# Side-chain replacements in a minibinder against bacterial chorismate mutase

Target, bacterial chorismate mutase: MAVRGIRGANQVPENTAESILAATRELLLAICRANPHLRPEDMASIFFTLTPDLNAAYPAYAARQLGWTQVPLLSAQEVAVPDAMPRLVRVLILWNTDLPQQAIRHVYLGPTARLRPDLDHGPLPPPPPPSSPCAPRGDLP

Starting binder: SAEALMRLIRSAYNQLAVLIEWYAGRDPEAAAKAKAALEAGDYEEFQRLLEEQKKKRPKDELLKLAVIVIKEMRSFIRRYEEEIRHHQ

Predicted structure:
């Protein structure tokens, strides 16, 4: 079993708690769709950064809203580079998996796609099957 | 701004679409009804269906999140409609 990194980013429309959390949830859900075998119990940790123009919420709370309460989470401020794209949330997920690094799908939503023009930003794959670990576990009928 | 609100509405819609697909594995009939309401733009009915399911499964984290997202979406829509009405 190896540790693989999953990267992602999304732009937050405004500096409010609702906007930060919604954009972060959107990003986390898209990462789960792009990596259908990803399960919260296999995540070693999740690191979030916000650019300095965002300070109304901890983006890590979005993972708690998804029910990922056992994953170690950290939120930090992004490096303040002049002329960098504004209002970004970035994520790094460390994933315990047998998959090679090349099979890992990084996710850059909306305007952030131009940060990685070398990646295929096409339509997301279909949702994972109902047994997928990314969705919060609940009782099944 | 109207642009920011529209971005948030679209984001919430996309999140609900994913959550419905995941919930289909737990209750396909309930998921189909919710999907139909969402696609019809009947967000009041959509929220009613989610609240009904939440009563059956009060600890379901997927349903808890879906209720949060639909409430956010409806709030963003109200704010968006107010913004464009003020431009008339």
């Amino acid at each position: 079993m190896a540790v693989r990194g999953i990267r992602g980013a999304n732009q937050v429309p405004e500096n409010t708690a609702e906007s930060i959390l919604a954009a972060t949830r959107e990003l986390l859900l898209a990462i789960c769709r792009a990596n259908p075998h990803l399960r919260p119990e296999d995540m070693a940790s999740i690191f979030f950064t916000l650019t300095p123009d965002l300070n109304a919420a901890y983006p890590a709370y979005a993972a708690r809203q998804l029910g990922w309460t056992q994953v170690p989470l950290l939120s930090a401020q992004e490096v303040a580079v002049p002329d960098a794209m504004p209002r970004l949330v970035r994520v790094l997920i460390l994933w315990n998996t047998d998959l090679p690094q090349q099979a890992i799908r990084h996710v850059y939503l909306g305007p952030t796609a131009r940060l990685r023009p070398d990646l295929d930003h096409g339509p997301l794959p279909p949702p994972p099957p109902p047994s997928s670990p990314c969705a919060p576990r609940g009782d099944l009928p | 701004s109207a642009e920011a609100l529209m971005r948030l509405i679209r984001s919430a819609y996309n999140q609900l679409a994913v959550l419905i697909e995941w919930y289909a594995g737990r209750d396909p009939e309930a998921a189909a009804k919710a999907k139909a309401a969402l696609e019809a733009g009947d967000y009041e009915e959509f929220q009613r269906l989610l609240e009904e399911q939440k009563k059956k499964r009060p600890k379901d984290e997927l349903l808890k999140l879906a209720v949060i997202v639909i409430k956010e979406m409806r709030s963003f829509i109200r704010r968006y409609e107010e913004e464009i009405r003020h431009h008339q």

All structures and effects on binding were computed, and none has been tested by experiment.

## Contacts along binder helices 1 and 4

The first variant combined A4V and E61K. Binder A4, in helix 1, grazed target P13, and E61, in helix 4, packed against target P136. The predicted effect on binding was negative, so the starting design remained the running best. V4 packed against target P13 and E14, but K61 only brushed P136 and nearby residues. The looser contact may have outweighed the gain, although neither replacement was tested alone.

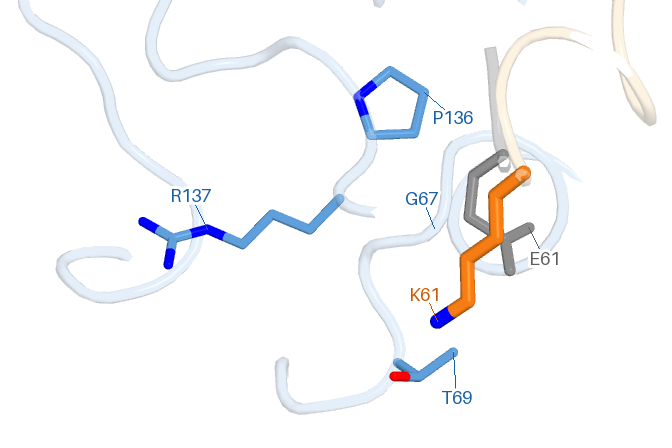
E61K near target G67, T69, P136 and R137, with the old side chain gray, the new one orange and target residues blue. In every panel, a dashed line is a polar contact in that particular model; the discussion ignores those that don't recur across predictions.

Q15E, W22Y and R26I all lay in helix 1. Q15 hydrogen-bonded to target R25 and the A22 backbone, W22 packed against target L29, C32, P128 and A135, and R26 hydrogen-bonded to the target P136 backbone. Their predicted result was a severe impairment. No reliable binding arrangement emerged, perhaps because hydrogen-bond donors and a broad aromatic surface were altered at once.

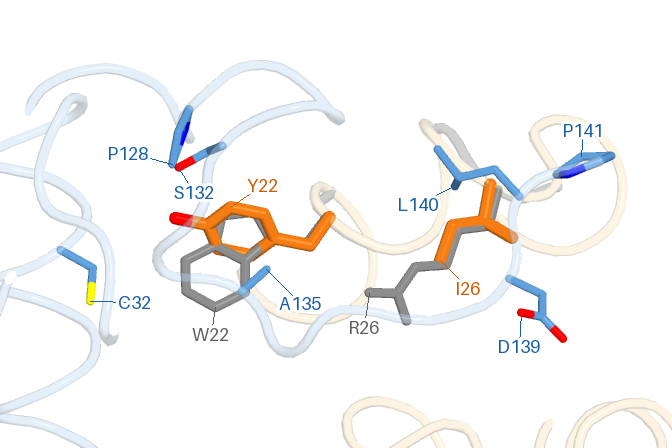
W22Y and R26I, overlaid on the earlier pose, near target C32, P128, A135 and L140.

S11N and E72K changed two polar contacts: a hydrogen bond from binder S11 to target E26, and a salt bridge from binder E72 to target R25. Computationally, this variant bound far less favorably than the running best. Its position on the target was uncertain. Lysine would bring a positive charge toward R25, a plausible but unisolated cause.

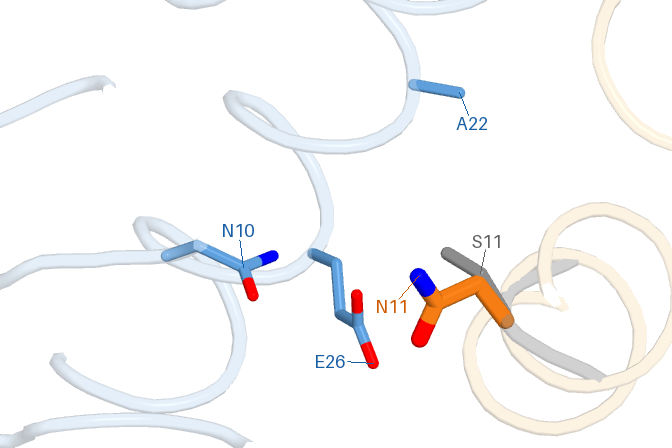
S11N, overlaid on the earlier pose, near target N10, A22 and E26.

## Helix 4 and its partners in helix 1

F76Y added a hydroxyl to a helix 4 ring that rested against target E18. The modeled effect on binding was neutral, and F76 was retained. Tyrosine kept the contact, suggesting that the ring mattered more than the hydroxyl. Binder K59 and D60 also picked up contacts with target D139 and G138.

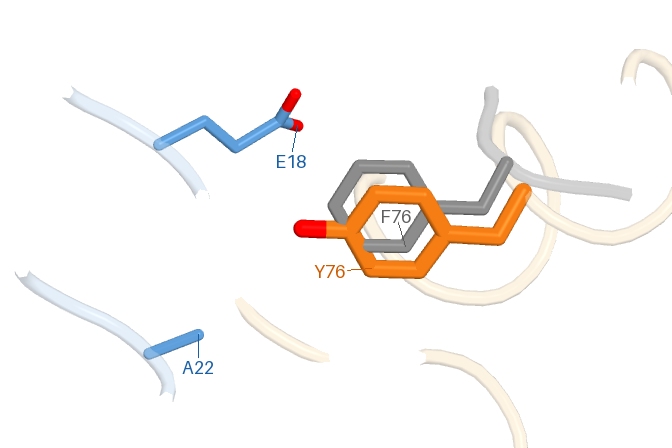
F76Y near target E18 and A22.

L62R, L65Y and I68T changed helix 4 together. L65 packed against target Q65 and L66, while L62 and I68 lightly touched target P136 and Q65, respectively. The prediction was a major impairment. No dependable pose was found, possibly because three aliphatic side chains became charged or more polar.

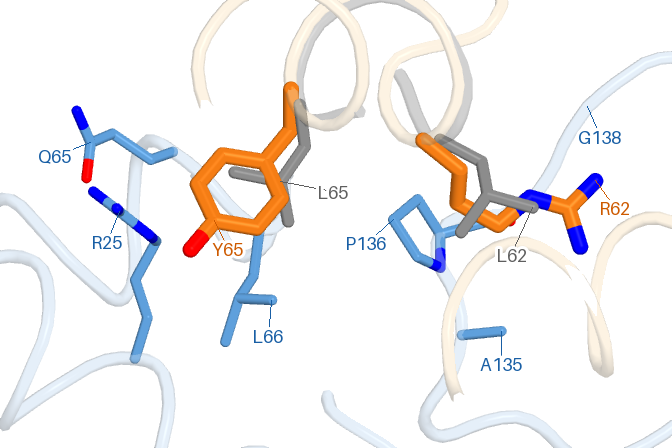
L65Y and L62R, overlaid on the earlier pose, near target R25, Q65, L66 and P136.

The next variant carried A4F, R7A and R26L. A4 grazed target P13, while R7 and R26 hydrogen-bonded to the target backbone at Q11 and P136, respectively. In the model, it bound much less favorably than the running best. The complex was poorly defined. Neither alanine nor leucine has a side-chain donor to replace arginine's, which may have loosened both ends of the interface.

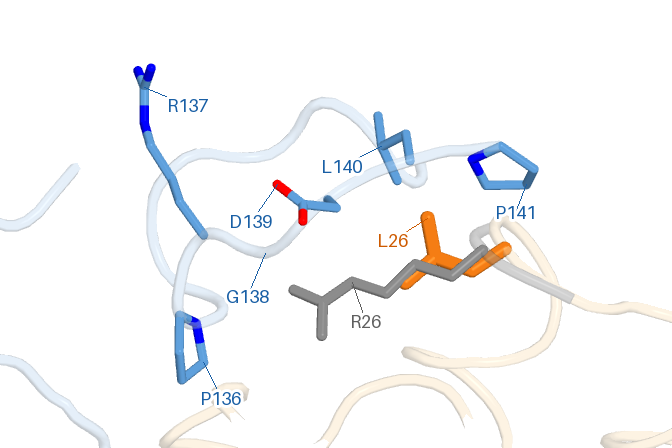
R26L, overlaid on the earlier pose, near target P136 through P141.

V18A and E61H were joined with L65Y. V18, in helix 1, lay loosely against target L29 and R33, E61 packed on target P136, and L65 met target Q65 and L66. The predicted effect was strongly negative. The binder had no trustworthy placement. L65Y was a suspect, having appeared in an earlier loss, but the other replacements could have contributed.

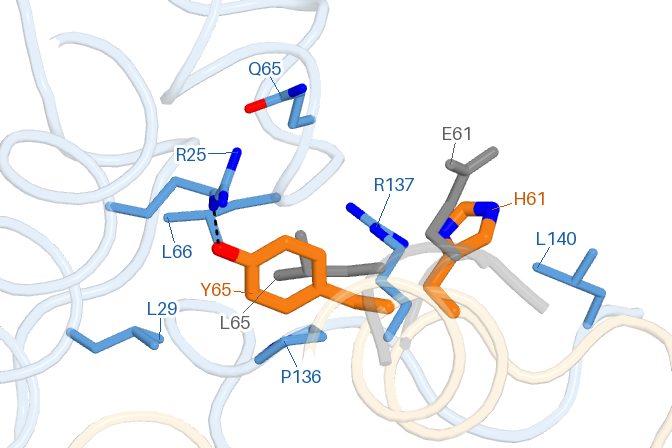
L65Y and E61H near target R25, Q65, L66 and P136.

F76L exchanged the ring against target E18 for a branched aliphatic side chain. The model indicated a probable impairment. L76 made no lasting target contact. Since tyrosine had been tolerated, reaching E18 probably depended on the length and flat face of an aromatic ring.

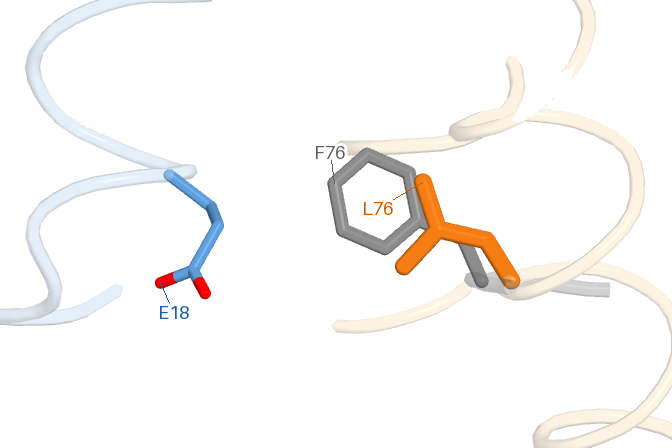
F76L near target E18.

V18P and L65F altered the binder's light contact with target L29 and R33 and its packing against target Q65 and L66. Computed binding was far less favorable than for the running best. No credible arrangement was obtained. Proline lacks the backbone NH needed within a helix, and phenylalanine may have been too bulky at position 65.

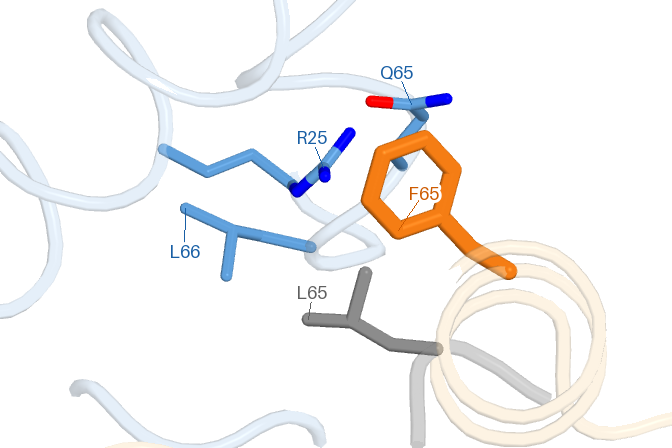
L65F, overlaid on the earlier pose, near target R25, Q65 and L66.

V67I enlarged a helix 4 residue that had no stable target contact. Its predicted effect was positive, and the variant became the running best. I67 also stayed clear of the target, while binder loop residues R57, K59 and D60 gained contacts with target D139 and G138. Similar contacts had accompanied the neutral F76Y, so they did not fully explain the gain.

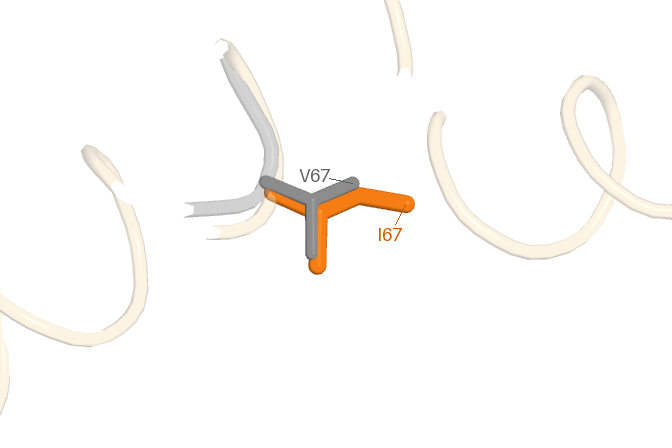
V67I, with no target residue close enough to be drawn.

L62I and L65F were then made on this background, where L62 packed against target P136 and L65 against target R25, Q65 and L66. The modeled result was a severe impairment. The binder could not be placed with confidence. Aromatic residues at position 65 had again accompanied a large loss, consistent with limited room, though L62I remained a possible cause.

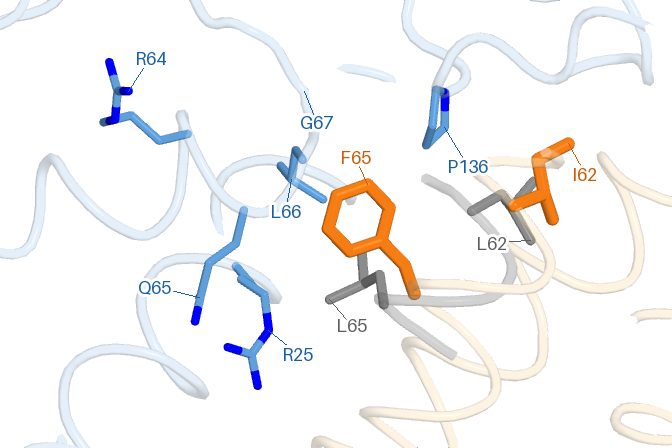
L65F and L62I near target R25, Q65, L66 and P136.

## The middle of helix 1

Q15H replaced a glutamine that hydrogen-bonded to target R25 and the A22 backbone and packed against target E26 and L29. Computationally, the variant bound far less favorably than the running best. H15 still bonded to the target backbone but lost the R25 hydrogen bond and the L29 contact. Glutamine's flexible amide, which donates and accepts at once, probably fitted this site in a way the rigid ring could not.

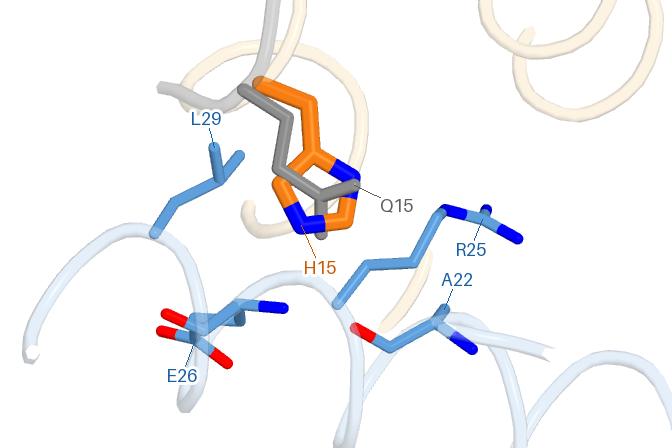
Q15H near target A22, R25, E26 and L29.

V18M, W22I and L65Y came next. V18 now touched target P128, W22 spanned target L29 and the proline-rich loop from P128 to P136, and L65 met target R25, Q65 and L66. The predicted effect was strongly negative. The pose was unresolved, and both the removal of tryptophan's broad surface and the ring at position 65 were plausible causes.

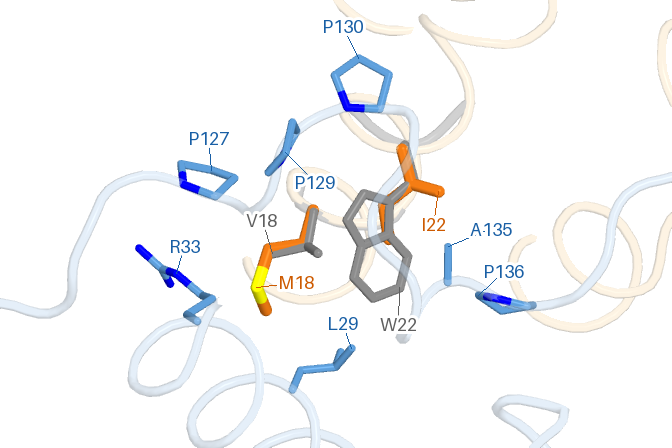
W22I and V18M, overlaid on the earlier pose, near target L29, R33, A135 and P136.

V18I was combined with F46L, in helix 3, and S75R, in helix 4. Of the old residues, only V18 consistently touched the target, at P128. The prediction was a large improvement, and all three were carried into the new running best. I18 packed against target L29, R75 formed a salt bridge with target E18, and L46 made no stable target contact. Hydrophobic fit and charge pairing may both have helped, but their shares could not be separated.

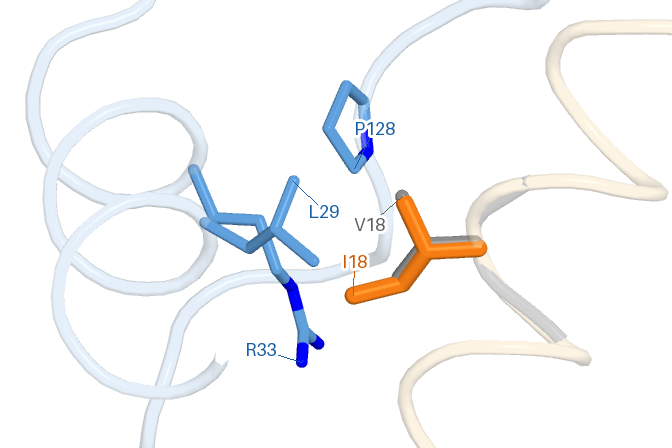
V18I near target L29, R33 and P128.

A12Y and A17E replaced two helix 1 alanines, neither in regular contact with the target. Modeled binding compared favorably with the running best, which this variant succeeded. Y12 packed against target A22, whereas E17 stayed out of contact. Binder S11 and N14 gained hydrogen bonds to the target A22 backbone and E26, respectively, while L8 lost packing. The ring may have settled the helix differently, though a contribution from E17 was not excluded.

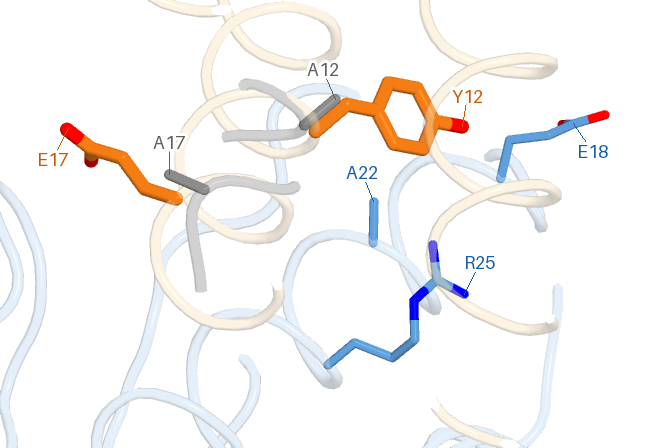
A12Y and A17E near target E18, A22 and R25.

## The flanks of the interface

L62Y and F76L changed the binder residues packed against target P136 and E18, respectively. The predicted effect was negative. Y62 reached target A135 as well as P136, but binder W22 and R26 lost their P136 contacts, and L76 only skimmed E18. F76L had already been unfavorable alone, so the effect of L62Y remained unclear.

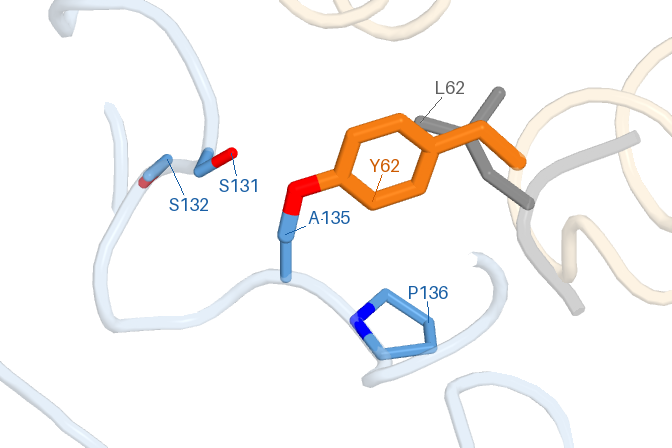
L62Y near target S131, S132, A135 and P136.

R7Q, Y12R and Q47E were made together. R7 hydrogen-bonded to target Q11 and packed on P13, close to the like-charged target R87. Y12 rested on target A22, and Q47, in helix 3, had no persistent target contact. The model indicated a major impairment. Q7 kept P13 but lost the hydrogen bond, R12 sat near the positive target R25, and E47 stayed away from the target. Repulsion and the lost bond were plausible joint causes.

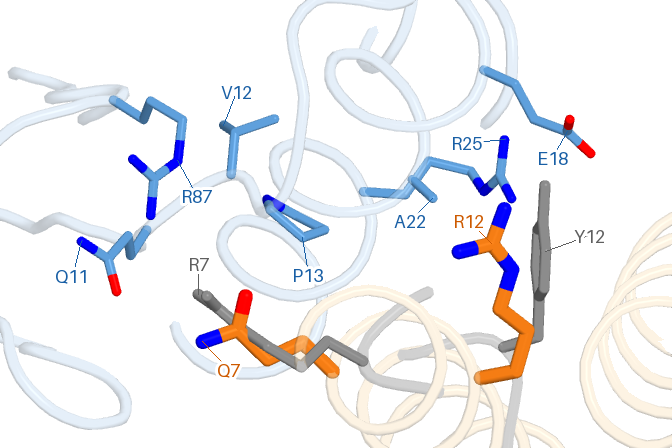
R7Q and Y12R near target Q11, P13, A22, R25 and R87.

## What the predictions favor

The best design carried A12Y, A17E, V18I, F46L, V67I and S75R, and was predicted to bind far better than the start, with a confidently modeled interface.

Final binder: SAEALMRLIRSYYNQLEILIEWYAGRDPEAAAKAKAALEAGDYEELQRLLEEQKKKRPKDELLKLAIIVIKEMRRFIRRYEEEIRHHQ

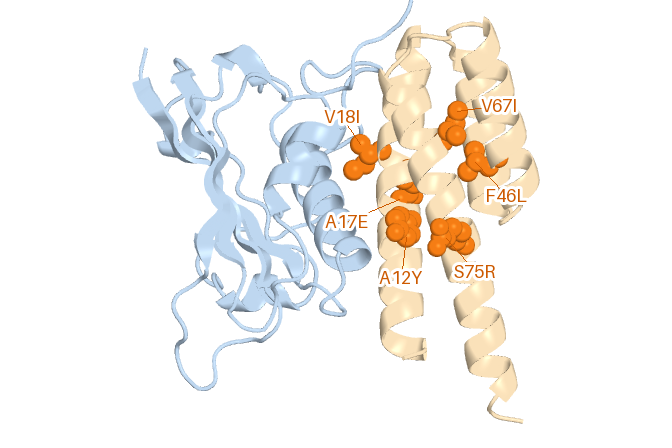
The final complex, with the target pale blue, the binder pale orange and side chains that differ from the start as orange spheres.

The predictions favor glutamine at binder position 15, bonding to target R25 and the A22 backbone, and an aromatic ring at 76, against target E18. Single replacements support both. Isoleucine at 67 was also favored on its own, despite lying outside the interface.

Combined replacements give weaker support to tyrosine at 12 over target A22, isoleucine at 18 against target L29, and tryptophan at 22 between L29 and the proline-rich loop. They likewise favor arginines at 7 and 26 to reach target Q11 and P136, serine at 11 facing target E26, and glutamate at 72 facing target R25. Arginine at 75 may help, although its salt bridge was not seen in the final model.

The predictions argue against positive charge near target R25, proline within helix 1, histidine at 15 and leucine at 76. They also favor keeping leucine at 65, since every variant with a ring there fared much worse, although each carried other replacements too.